# Tuning an antibody against Nostoc thioredoxin 2

The target is thioredoxin 2 from Nostoc sp.: MSKGVITITDAEFESEVLKAEQPVLVYFWASWCGPCQLMSPLINLAANTYSDRLKVVKLEIDPNPTTVKKYKVEGVPALRLVKGEQILDSTEGVISKDKLLSFLDTHLNNN

The starting antibody Fv, numbered sequentially along each chain: VH: EVQLVQSGAEVKKPGESLKISCKGSGYDFDDYAIGWVRQMPGKGLEWMGIISSSLGFIRYSPSFQGQVTISADKSITTAYLQWSSLKASDTAMYYCARWVAKGDDSYWGQGTLVTVSS VL: DIVMTQTPLSSPVTLGQPASISCRSSQSLENFDGISLLSWLQQRPGQPPRLLIYDASTRASGVPDRFSGSGAGTDFTLKISRVEAEDVGVYYCMQMFTNDITFGGGTKVEIK

Computed backbone of the complex, before any changes:
């Protein structure tokens, strides 16, 4: 809750994502990705808005090839909503605030 | 210290192939992408494309898609730009850069002058 | 593509006097936080470009405070408060709002 968006690497992926009790929003980004600057503020918004029922992490793709390959991330920005080993939903590219909130509400409301 | 060292100037004829290089040092090459920028004589800057060497991810500018090939060999920390058949209009300065969208962590190579003439 | 239009093409200036360069984008470069994703580059004669300003107004590390950026949305300005000899070169605005990166046409600053 108090940390908002958690930065992780391949080394921390199991403990921070696979073993998490809540669903986890995984945000994939890159330092060379201009459009990621549009998504990053919205990811922060999501972490605050859903702090009671969602864990939010971000992972830089270039130094973290293992997780990138696991989730078949082929471009950035990208989102994967996961629970344990299960991928609940995914996006590629920039999406609007309203689409992000709808994407999350589909899976987090009424469980 | 972060450095990008480009291969030397080239003088070529139309129809010839060419591969120029950009060697990175002083940083973990796999952690960053390399972008390529063209500057025709007396003209401005043009974005050509980018490669993420660790993932092999390549994105070309629409203007350059199919015109050049961007590649990298991470074992020798080197990115490449190549043409299968040069045209006189390819005469330009070519820069590589360790590409960062935000902040001041971008570094540029010294440039490679390519001259294509009969 | 986002078209970036710079004016003037050339800015001859007396040493120690101000210079002002304009950049206009064909669409807003503003993100959700209200930050305009516009950068300014400097290219001195015979050198590669270097970053001066990002986020419209934030100076890159090592850039003298005589350089300032302003503007938002579609209209941006780079100012040099007191032009020095080492400021001679071409200045470009650049957007990375989309993956199809585009530059302005450049503004040459020279001492008259």
């Amino acid at each position: 809750m108090s940390k908002g968006v958690i930065t992780i690497t391949d080394a921390e992926f199991e403990s921070e994502v696979l073993k998490a009790e809540q669903p986890v929003l995984v945000y994939f980004w890159a330092s060379w990705c201009g459009p990621c600057q549009l998504m990053s503020p919205l990811i922060n918004l999501a972490a605050n808005t859903y702090s009671d029922r969602l864990k939010v992490v971000k992972l830089e793709i270039d130094p973290n090839p293992t997780t990138v390959k696991k989730y078949k991330v082929e471009g950035v920005p990208a989102l994967r909503l996961v629970k344990g080993e299960q991928i609940l939903d995914s996006t590629e590219g920039v999406i609007s605030k309203d689409k992000l909130l709808s994407f999350l509400d589909t899976h987090l409301n009424n469980n | 210290e972060v450095q990008l060292v480009q291969s030397g100037a080239e003088v070529k004829k139309p129809g010839e192939s060419l591969k120029i290089s950009c060697k990175g040092s002083g940083y973990d090459f796999d952690d960053y992408a390399i972008g390529w920028v063209r500057q025709m004589p007396g003209k401005g800057l043009e974005w050509m494309g980018i490669i993420s060497s660790s993932l092999g991810f390549i994105r070309y500018s629409p203007s350059f898609q199919g015109q050049v090939t961007i590649s990298a060999d991470k074992s020798i920390t080197t990115a490449y730009l190549q043409w299968s058949s040069l045209k006189a209009s390819d005469t330009a300065m070519y820069y590589c850069a360790r590409w960062v969208a935000k902040g001041d962590d971008s570094y540029w190579g010294q440039g490679t002058l390519v001259t294509v003439s009969s | 593509d986002i078209v970036m239009t710079q004016t003037p093409l050339s800015s001859p200036v007396t040493l120690g006097q101000p210079a002002s360069i304009s950049c206009r984008s064909s669409q807003s470069l503003e993100n959700f936080d209200g930050i305009s994703l516009l950068s300014w580059l400097q290219q001195r004669p015979g050198q590669p470009p270097r970053l001066l300003i990002y986020d419209a107004s934030t100076r890159a590390s090592g850039v003298p405070d005589r350089f300032s950026g302003s503007g938002a949305g579609t209209d941006f300005t780079l100012k040099i408060s007191r032009v020095e000899a080492e400021d001679v070169g071409v200045y470009y605005c650049m957007q990375m709002f989309t993956n199809d990166i585009t530059f302005g046409g450049g503004t040459k600053v020279e001492i008259k």

Every structure and binding outcome here is a computational prediction, and none comes from an assay.

## Heavy-chain position 57 and the CDR3 loops

What does heavy-chain F57W do in CDR-H2?

Result: Predicted affinity rises sharply, and this design becomes the running best. Phenylalanine rests against target W32, E74 and G75. Tryptophan keeps those contacts and also reaches target I61, V68 and V73, so its larger ring probably covers this hydrophobic patch more fully.

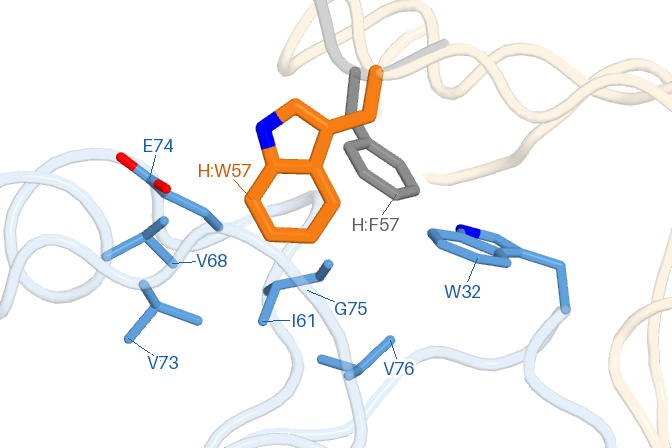
Heavy-chain F57W near target W32, I61, V68 and V73, with the old side chain gray, the new one orange and target residues blue. Throughout, dashed lines are the polar contacts of just the one model drawn; the text follows the consensus of the predictions, so the two can differ.

Does light-chain M96L, in CDR-L3, make a difference?

Result: It is predicted to be harmless, and the running best stays. Methionine grazes target W32, G34 and P35, while leucine grazes G34, P35 and Q37. Neither seems close enough to contribute much.

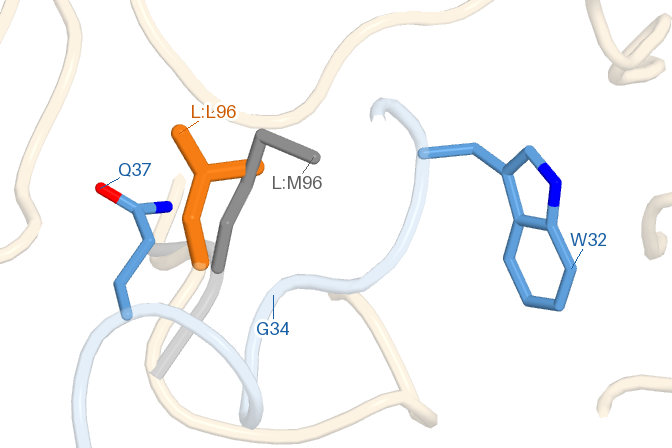
Light-chain M96L beside target W32, G34 and Q37.

What about light-chain F97V + N99V, in the same loop?

Result: The design ranks about the same and is not kept. The valines inherit the old contacts, position 97 with target L38 and position 99 with target P35, suggesting that a compact side chain can serve at either.

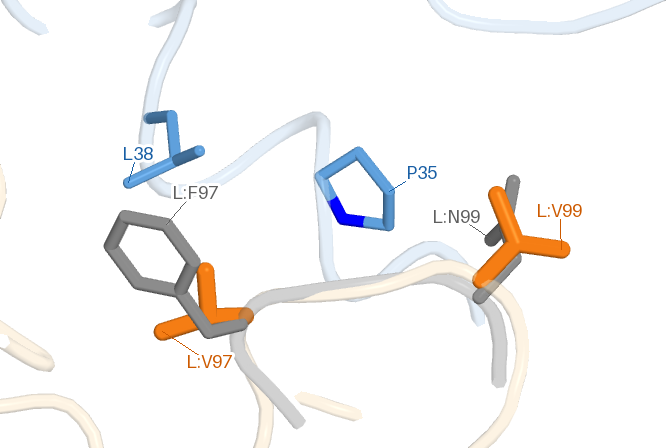
Light-chain F97V + N99V with target P35 and L38.

How does heavy-chain W57F + W99F + light-chain T58N fare?

Result: It ranks far worse. The mutations remove the broad ring of heavy-chain W57 and shrink heavy-chain W99, both neighbors of target W32. Light-chain T58, in CDR-L2, has no consistent contact to lose. The new complex cannot be modelled reliably, so contacts cannot apportion the blame.

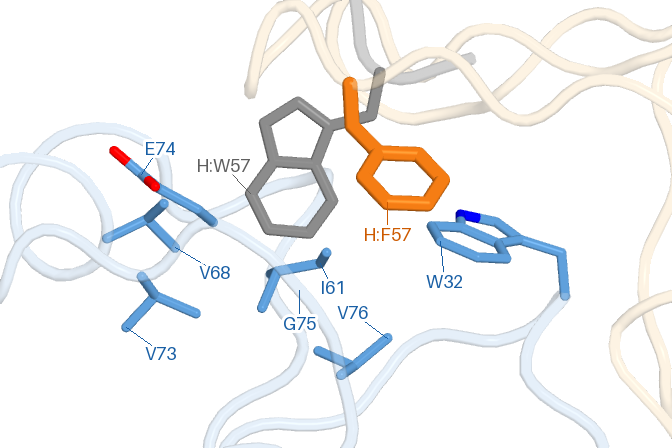
Heavy-chain W57F with target W32, I61, V68 and V73.

What happens with heavy-chain W57R + light-chain M96N?

Result: Predicted affinity holds level, and the running best is unchanged. Arginine gives up the hydrophobic patch but hydrogen-bonds to the backbone of target E74, while light-chain N96 remains peripheral. The new bond may compensate, though contacts with target W32 and D62 also rearrange.

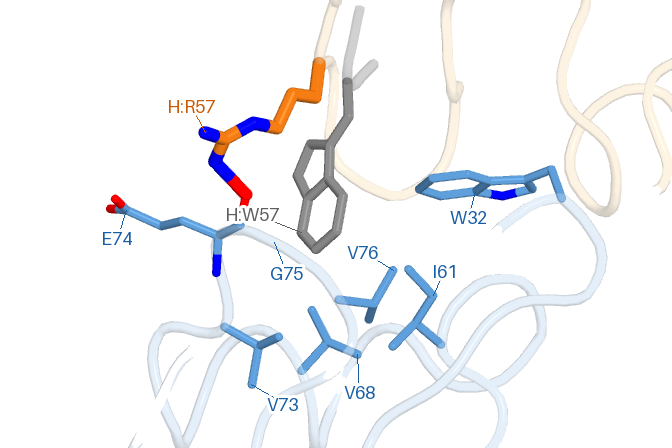
Heavy-chain W57R with target W32, V73, E74 and G75.

Where does heavy-chain K102R + light-chain M96A + F97Y land?

Result: It ranks better and becomes the running best. In CDR-H3, arginine touches target Q37 more lightly than lysine does. Light-chain A96 only skims the target, and light-chain Y97 meets target L38 as phenylalanine does. These contacts do not explain the gain, and no single mutation can take the credit.

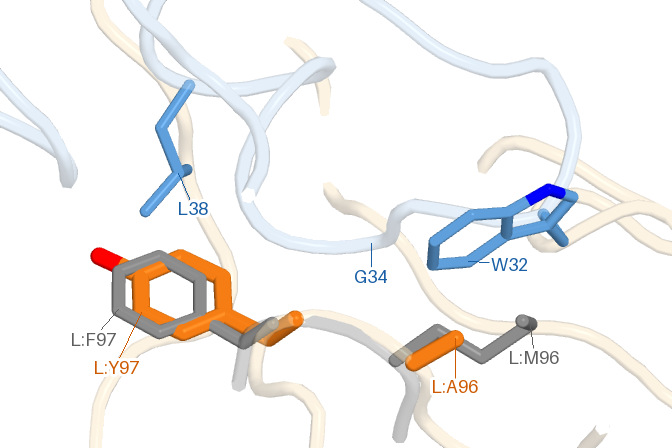
Light-chain M96A + F97Y near target W32, G34 and L38.

## Around target Q37, L38 and W32

What comes of light-chain N31V + Y97A?

Result: The pair is computed to be unfavorable. In CDR-L1, valine still touches target Q37 and L38 but cannot make asparagine's hydrogen bond to the Q37 backbone. Alanine loses tyrosine's contact with target L38, and light-chain F32 and D33 also shed contacts. Either mutation could be responsible.

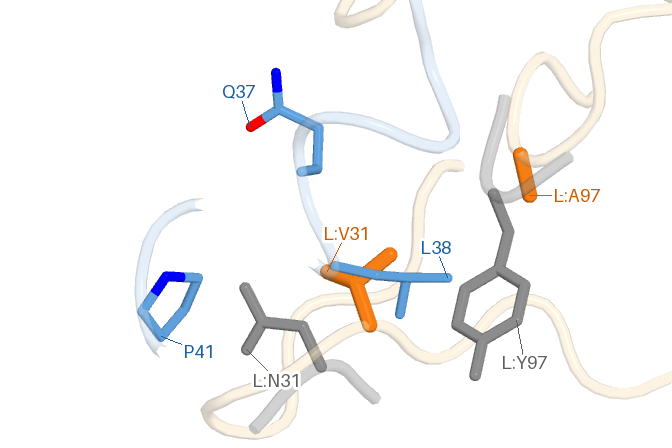
Light-chain N31V + Y97A with target Q37, L38 and P41.

Does heavy-chain A101L + light-chain A96D + N99D shift the ranking?

Result: It ranks about the same and is set aside. Leucine keeps alanine's backbone hydrogen bond to target S31 and extends from W32 to C33. Light-chain D96 settles against target G34, and light-chain D99 stays on target P35. The added contacts bring no net benefit.

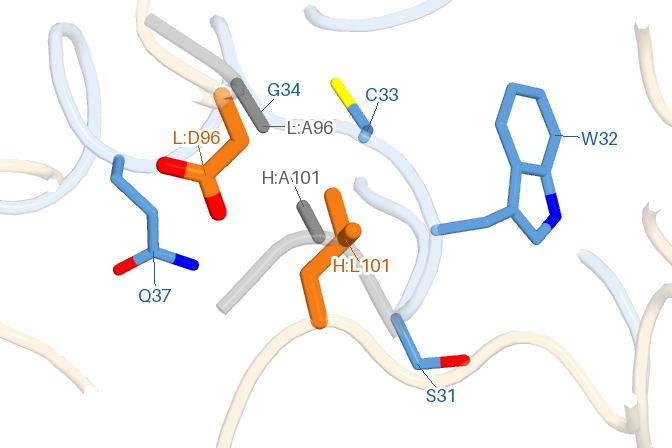
Heavy-chain A101L + light-chain A96D with target S31, W32, C33 and G34.

How does light-chain N31Y do alone?

Result: Predicted affinity falls. Tyrosine lies against target L38 and V94, but the hydrogen bond to the Q37 backbone disappears, and light-chain F32 leaves target P41. Together with the valine design, this suggests that the bond matters.

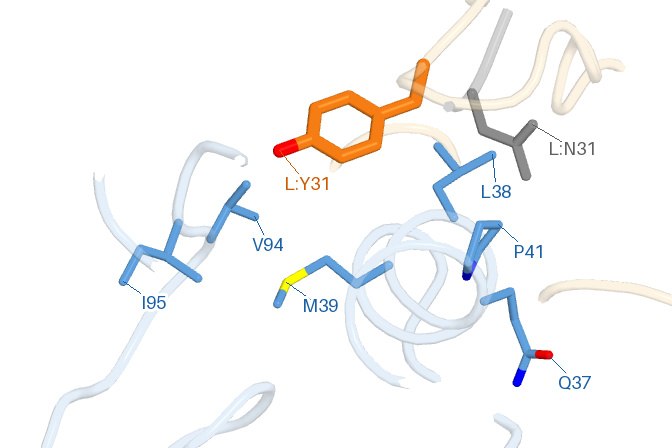
Light-chain N31Y among target Q37, L38, P41 and V94.

What is the effect of heavy-chain W57Y + light-chain D33W?

Result: It is predicted to be very harmful. The pair shrinks the ring covering target W32, I61 and V73 and replaces a small CDR-L1 acid beside target P41 with a bulky aromatic. No dependable binding arrangement emerges, leaving each mutation's share unclear.

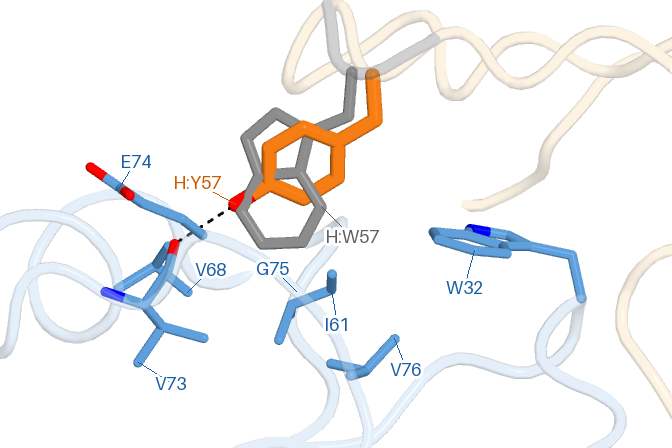
Heavy-chain W57Y near target W32, I61, V73 and E74.

And heavy-chain W99F by itself?

Result: The mutation is computed to be neutral and is not adopted. Phenylalanine sits against target W32 just as tryptophan does, so the smaller ring appears sufficient. It is therefore unlikely to be the sole cause of the earlier steep drop that includes it.

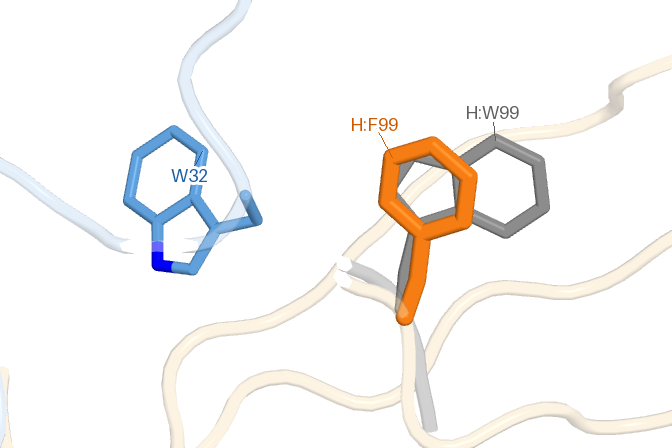
Heavy-chain W99F beside target W32.

What does heavy-chain A101L + light-chain N31R do?

Result: Predicted affinity rises slightly, and both mutations join the running best. Leucine again keeps the backbone bond to target S31 and adds C33. Arginine, a hydrogen-bond donor like asparagine, preserves the bond to target Q37 and also reaches P41. Elsewhere, heavy-chain R59 bonds to the backbone of target E74. Neither mutation is tested alone, so the small gain belongs to the pair.

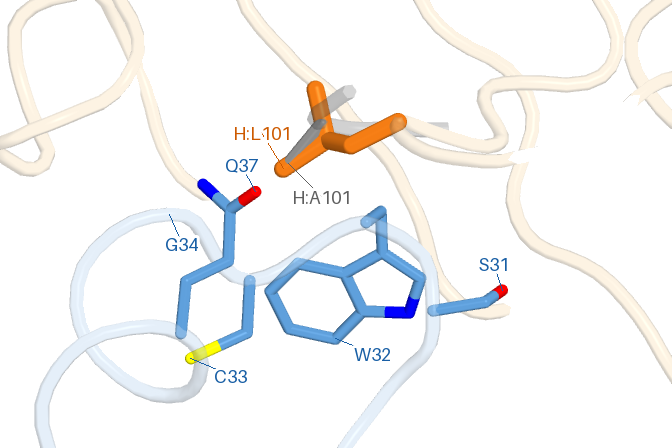
Heavy-chain A101L with target S31, W32 and C33.

## Around target P35 and E74

How does the interface respond to light-chain N99F?

Result: The design ranks worse. Phenylalanine keeps target P35 and adds C33, but hydrogen bonds from heavy-chain R59 to target E74 and heavy-chain R102 to target Q37 vanish. Since valine and aspartate are tolerated here in combinations, bulk is a plausible cause.

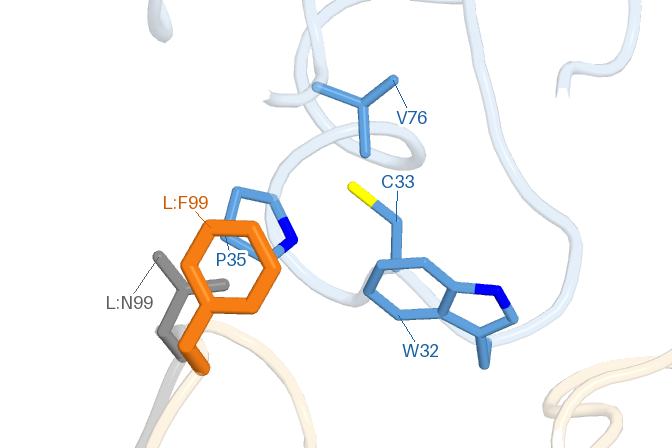
Light-chain N99F near target W32, C33, P35 and V76.

What if heavy-chain W57F is made on its own?

Result: It is computed to be unfavorable. Phenylalanine retains target W32, I61 and E74 but loses V73 and G75, and heavy-chain R59 loses its bond to target E74. This again suggests that an aromatic ring here benefits from tryptophan's reach.

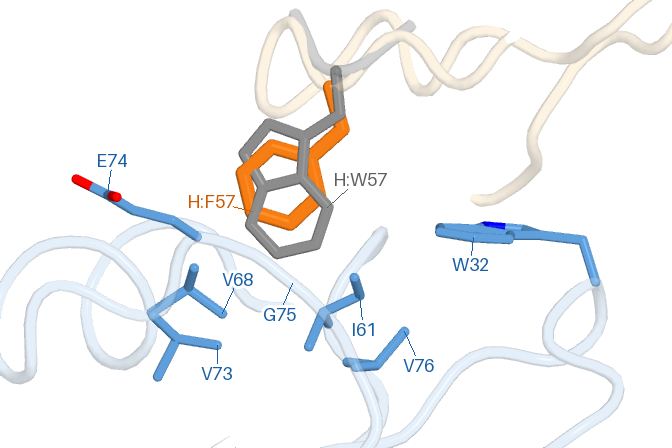
Heavy-chain W57F with target W32, I61, V73, E74 and G75.

Does light-chain Y97F change anything?

Result: Predicted affinity hardly moves, and tyrosine stays. Both rings lean on target L38. A few contacts elsewhere drop away, but the tyrosine hydroxyl seems dispensable in this setting.

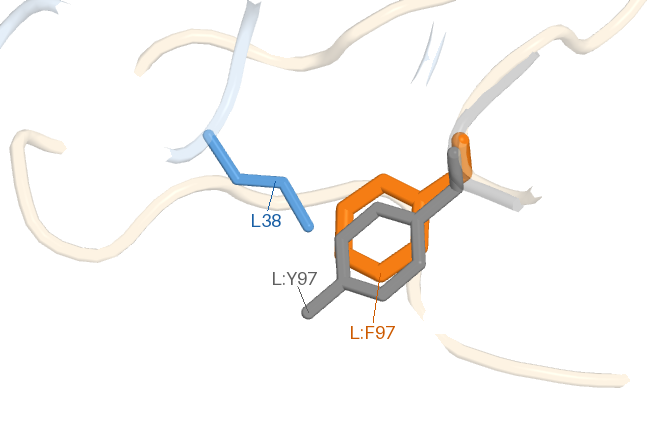
Light-chain Y97F beside target L38.

## The CDR1 loops and their neighbors

How does heavy-chain D28T + light-chain I101Y compare?

Result: It ranks slightly worse. Heavy-chain position 28 has no regular target contact before or after. Unlike isoleucine, the CDR-L3 tyrosine reaches the target, hydrogen-bonding to the W32 backbone. However, heavy-chain R59 and R102 lose their bonds to target E74 and Q37, which may outweigh that gain.

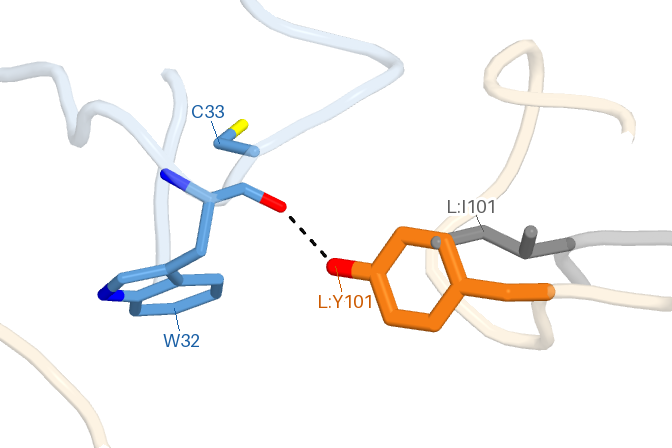
Light-chain I101Y with target W32 and C33.

What does light-chain D33W do alone?

Result: Predicted affinity falls steeply. Aspartate sits against target P41, whereas the tryptophan design cannot be placed on the target with confidence. Added bulk or lost charge could be the cause. This mutation may also be enough to explain the earlier drop alongside heavy-chain W57Y.

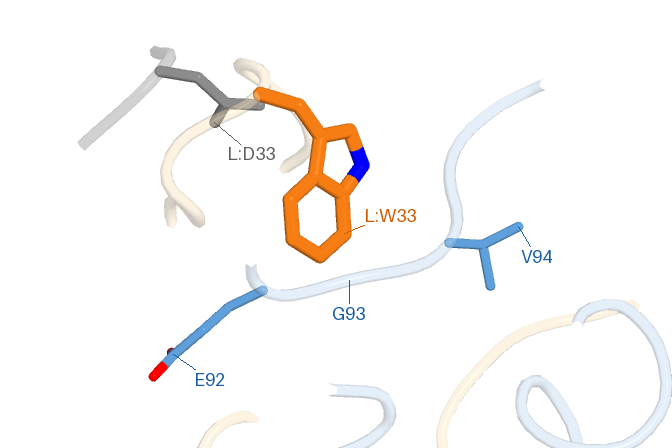
Light-chain D33W, with the old binder laid onto the new pose, near target E92, G93 and V94.

What happens with heavy-chain A33S + S54N?

Result: The pair is predicted to be slightly harmful. In CDR-H1, serine keeps alanine's contact with target W32 and adds hydrogen bonds to W32 and D62. In CDR-H2, asparagine retains the bond to the target D62 backbone and touches P65. The contacts do not explain the dip, although new hydrogen bonds need not repay the cost of stripping water from polar groups.

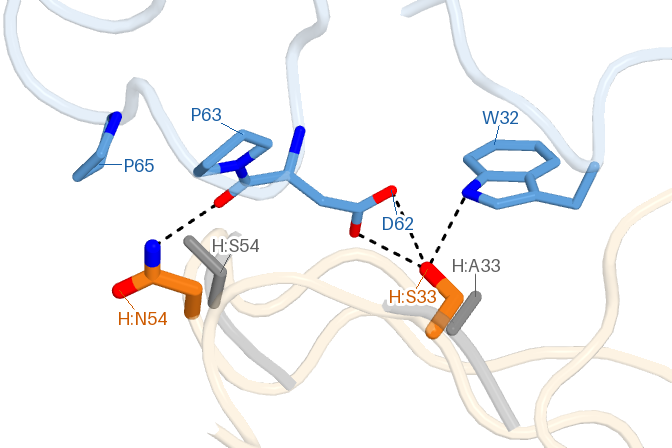
Heavy-chain A33S + S54N with target W32, D62, P63 and P65.

## What this target wants from a binder

The best design carries heavy-chain F57W + A101L + K102R and light-chain N31R + M96A + F97Y. It ranks far better than the start, and its interface is modelled with confidence.

Its sequence: VH: EVQLVQSGAEVKKPGESLKISCKGSGYDFDDYAIGWVRQMPGKGLEWMGIISSSLGWIRYSPSFQGQVTISADKSITTAYLQWSSLKASDTAMYYCARWVLRGDDSYWGQGTLVTVSS VL: DIVMTQTPLSSPVTLGQPASISCRSSQSLERFDGISLLSWLQQRPGQPPRLLIYDASTRASGVPDRFSGSGAGTDFTLKISRVEAEDVGVYYCMQAYTNDITFGGGTKVEIK

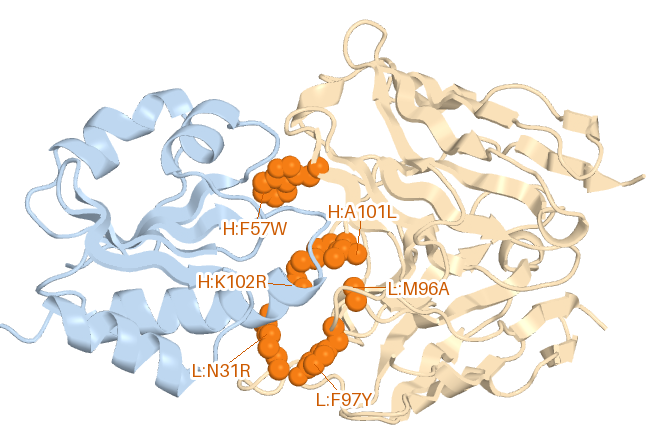
The final complex, with the target pale blue, the binder pale orange and side chains that differ from the start as orange spheres.

The predictions favor hydrophobic side chains around target W32, supplied by heavy-chain A33, I50, W57, W99 and L101. The clearest preference is at heavy-chain 57, where tryptophan beats phenylalanine and extends to target V73. Arginine, bonding to target E74, holds level there in one combination. At heavy-chain 99, either tryptophan or phenylalanine serves.

Along the target helix bearing Q37, L38 and P41, they favor asparagine or arginine at light-chain 31, positioned to donate a hydrogen bond to the target backbone. Tyrosine and phenylalanine do equally well at light-chain 97 against target L38, and light-chain 96 tolerates varied side chains.

They disfavor large aromatics at light-chain 31 and 99, and above all tryptophan in place of light-chain D33. Extra contacts alone do not reliably raise predicted affinity, especially when existing hydrogen bonds are lost in exchange.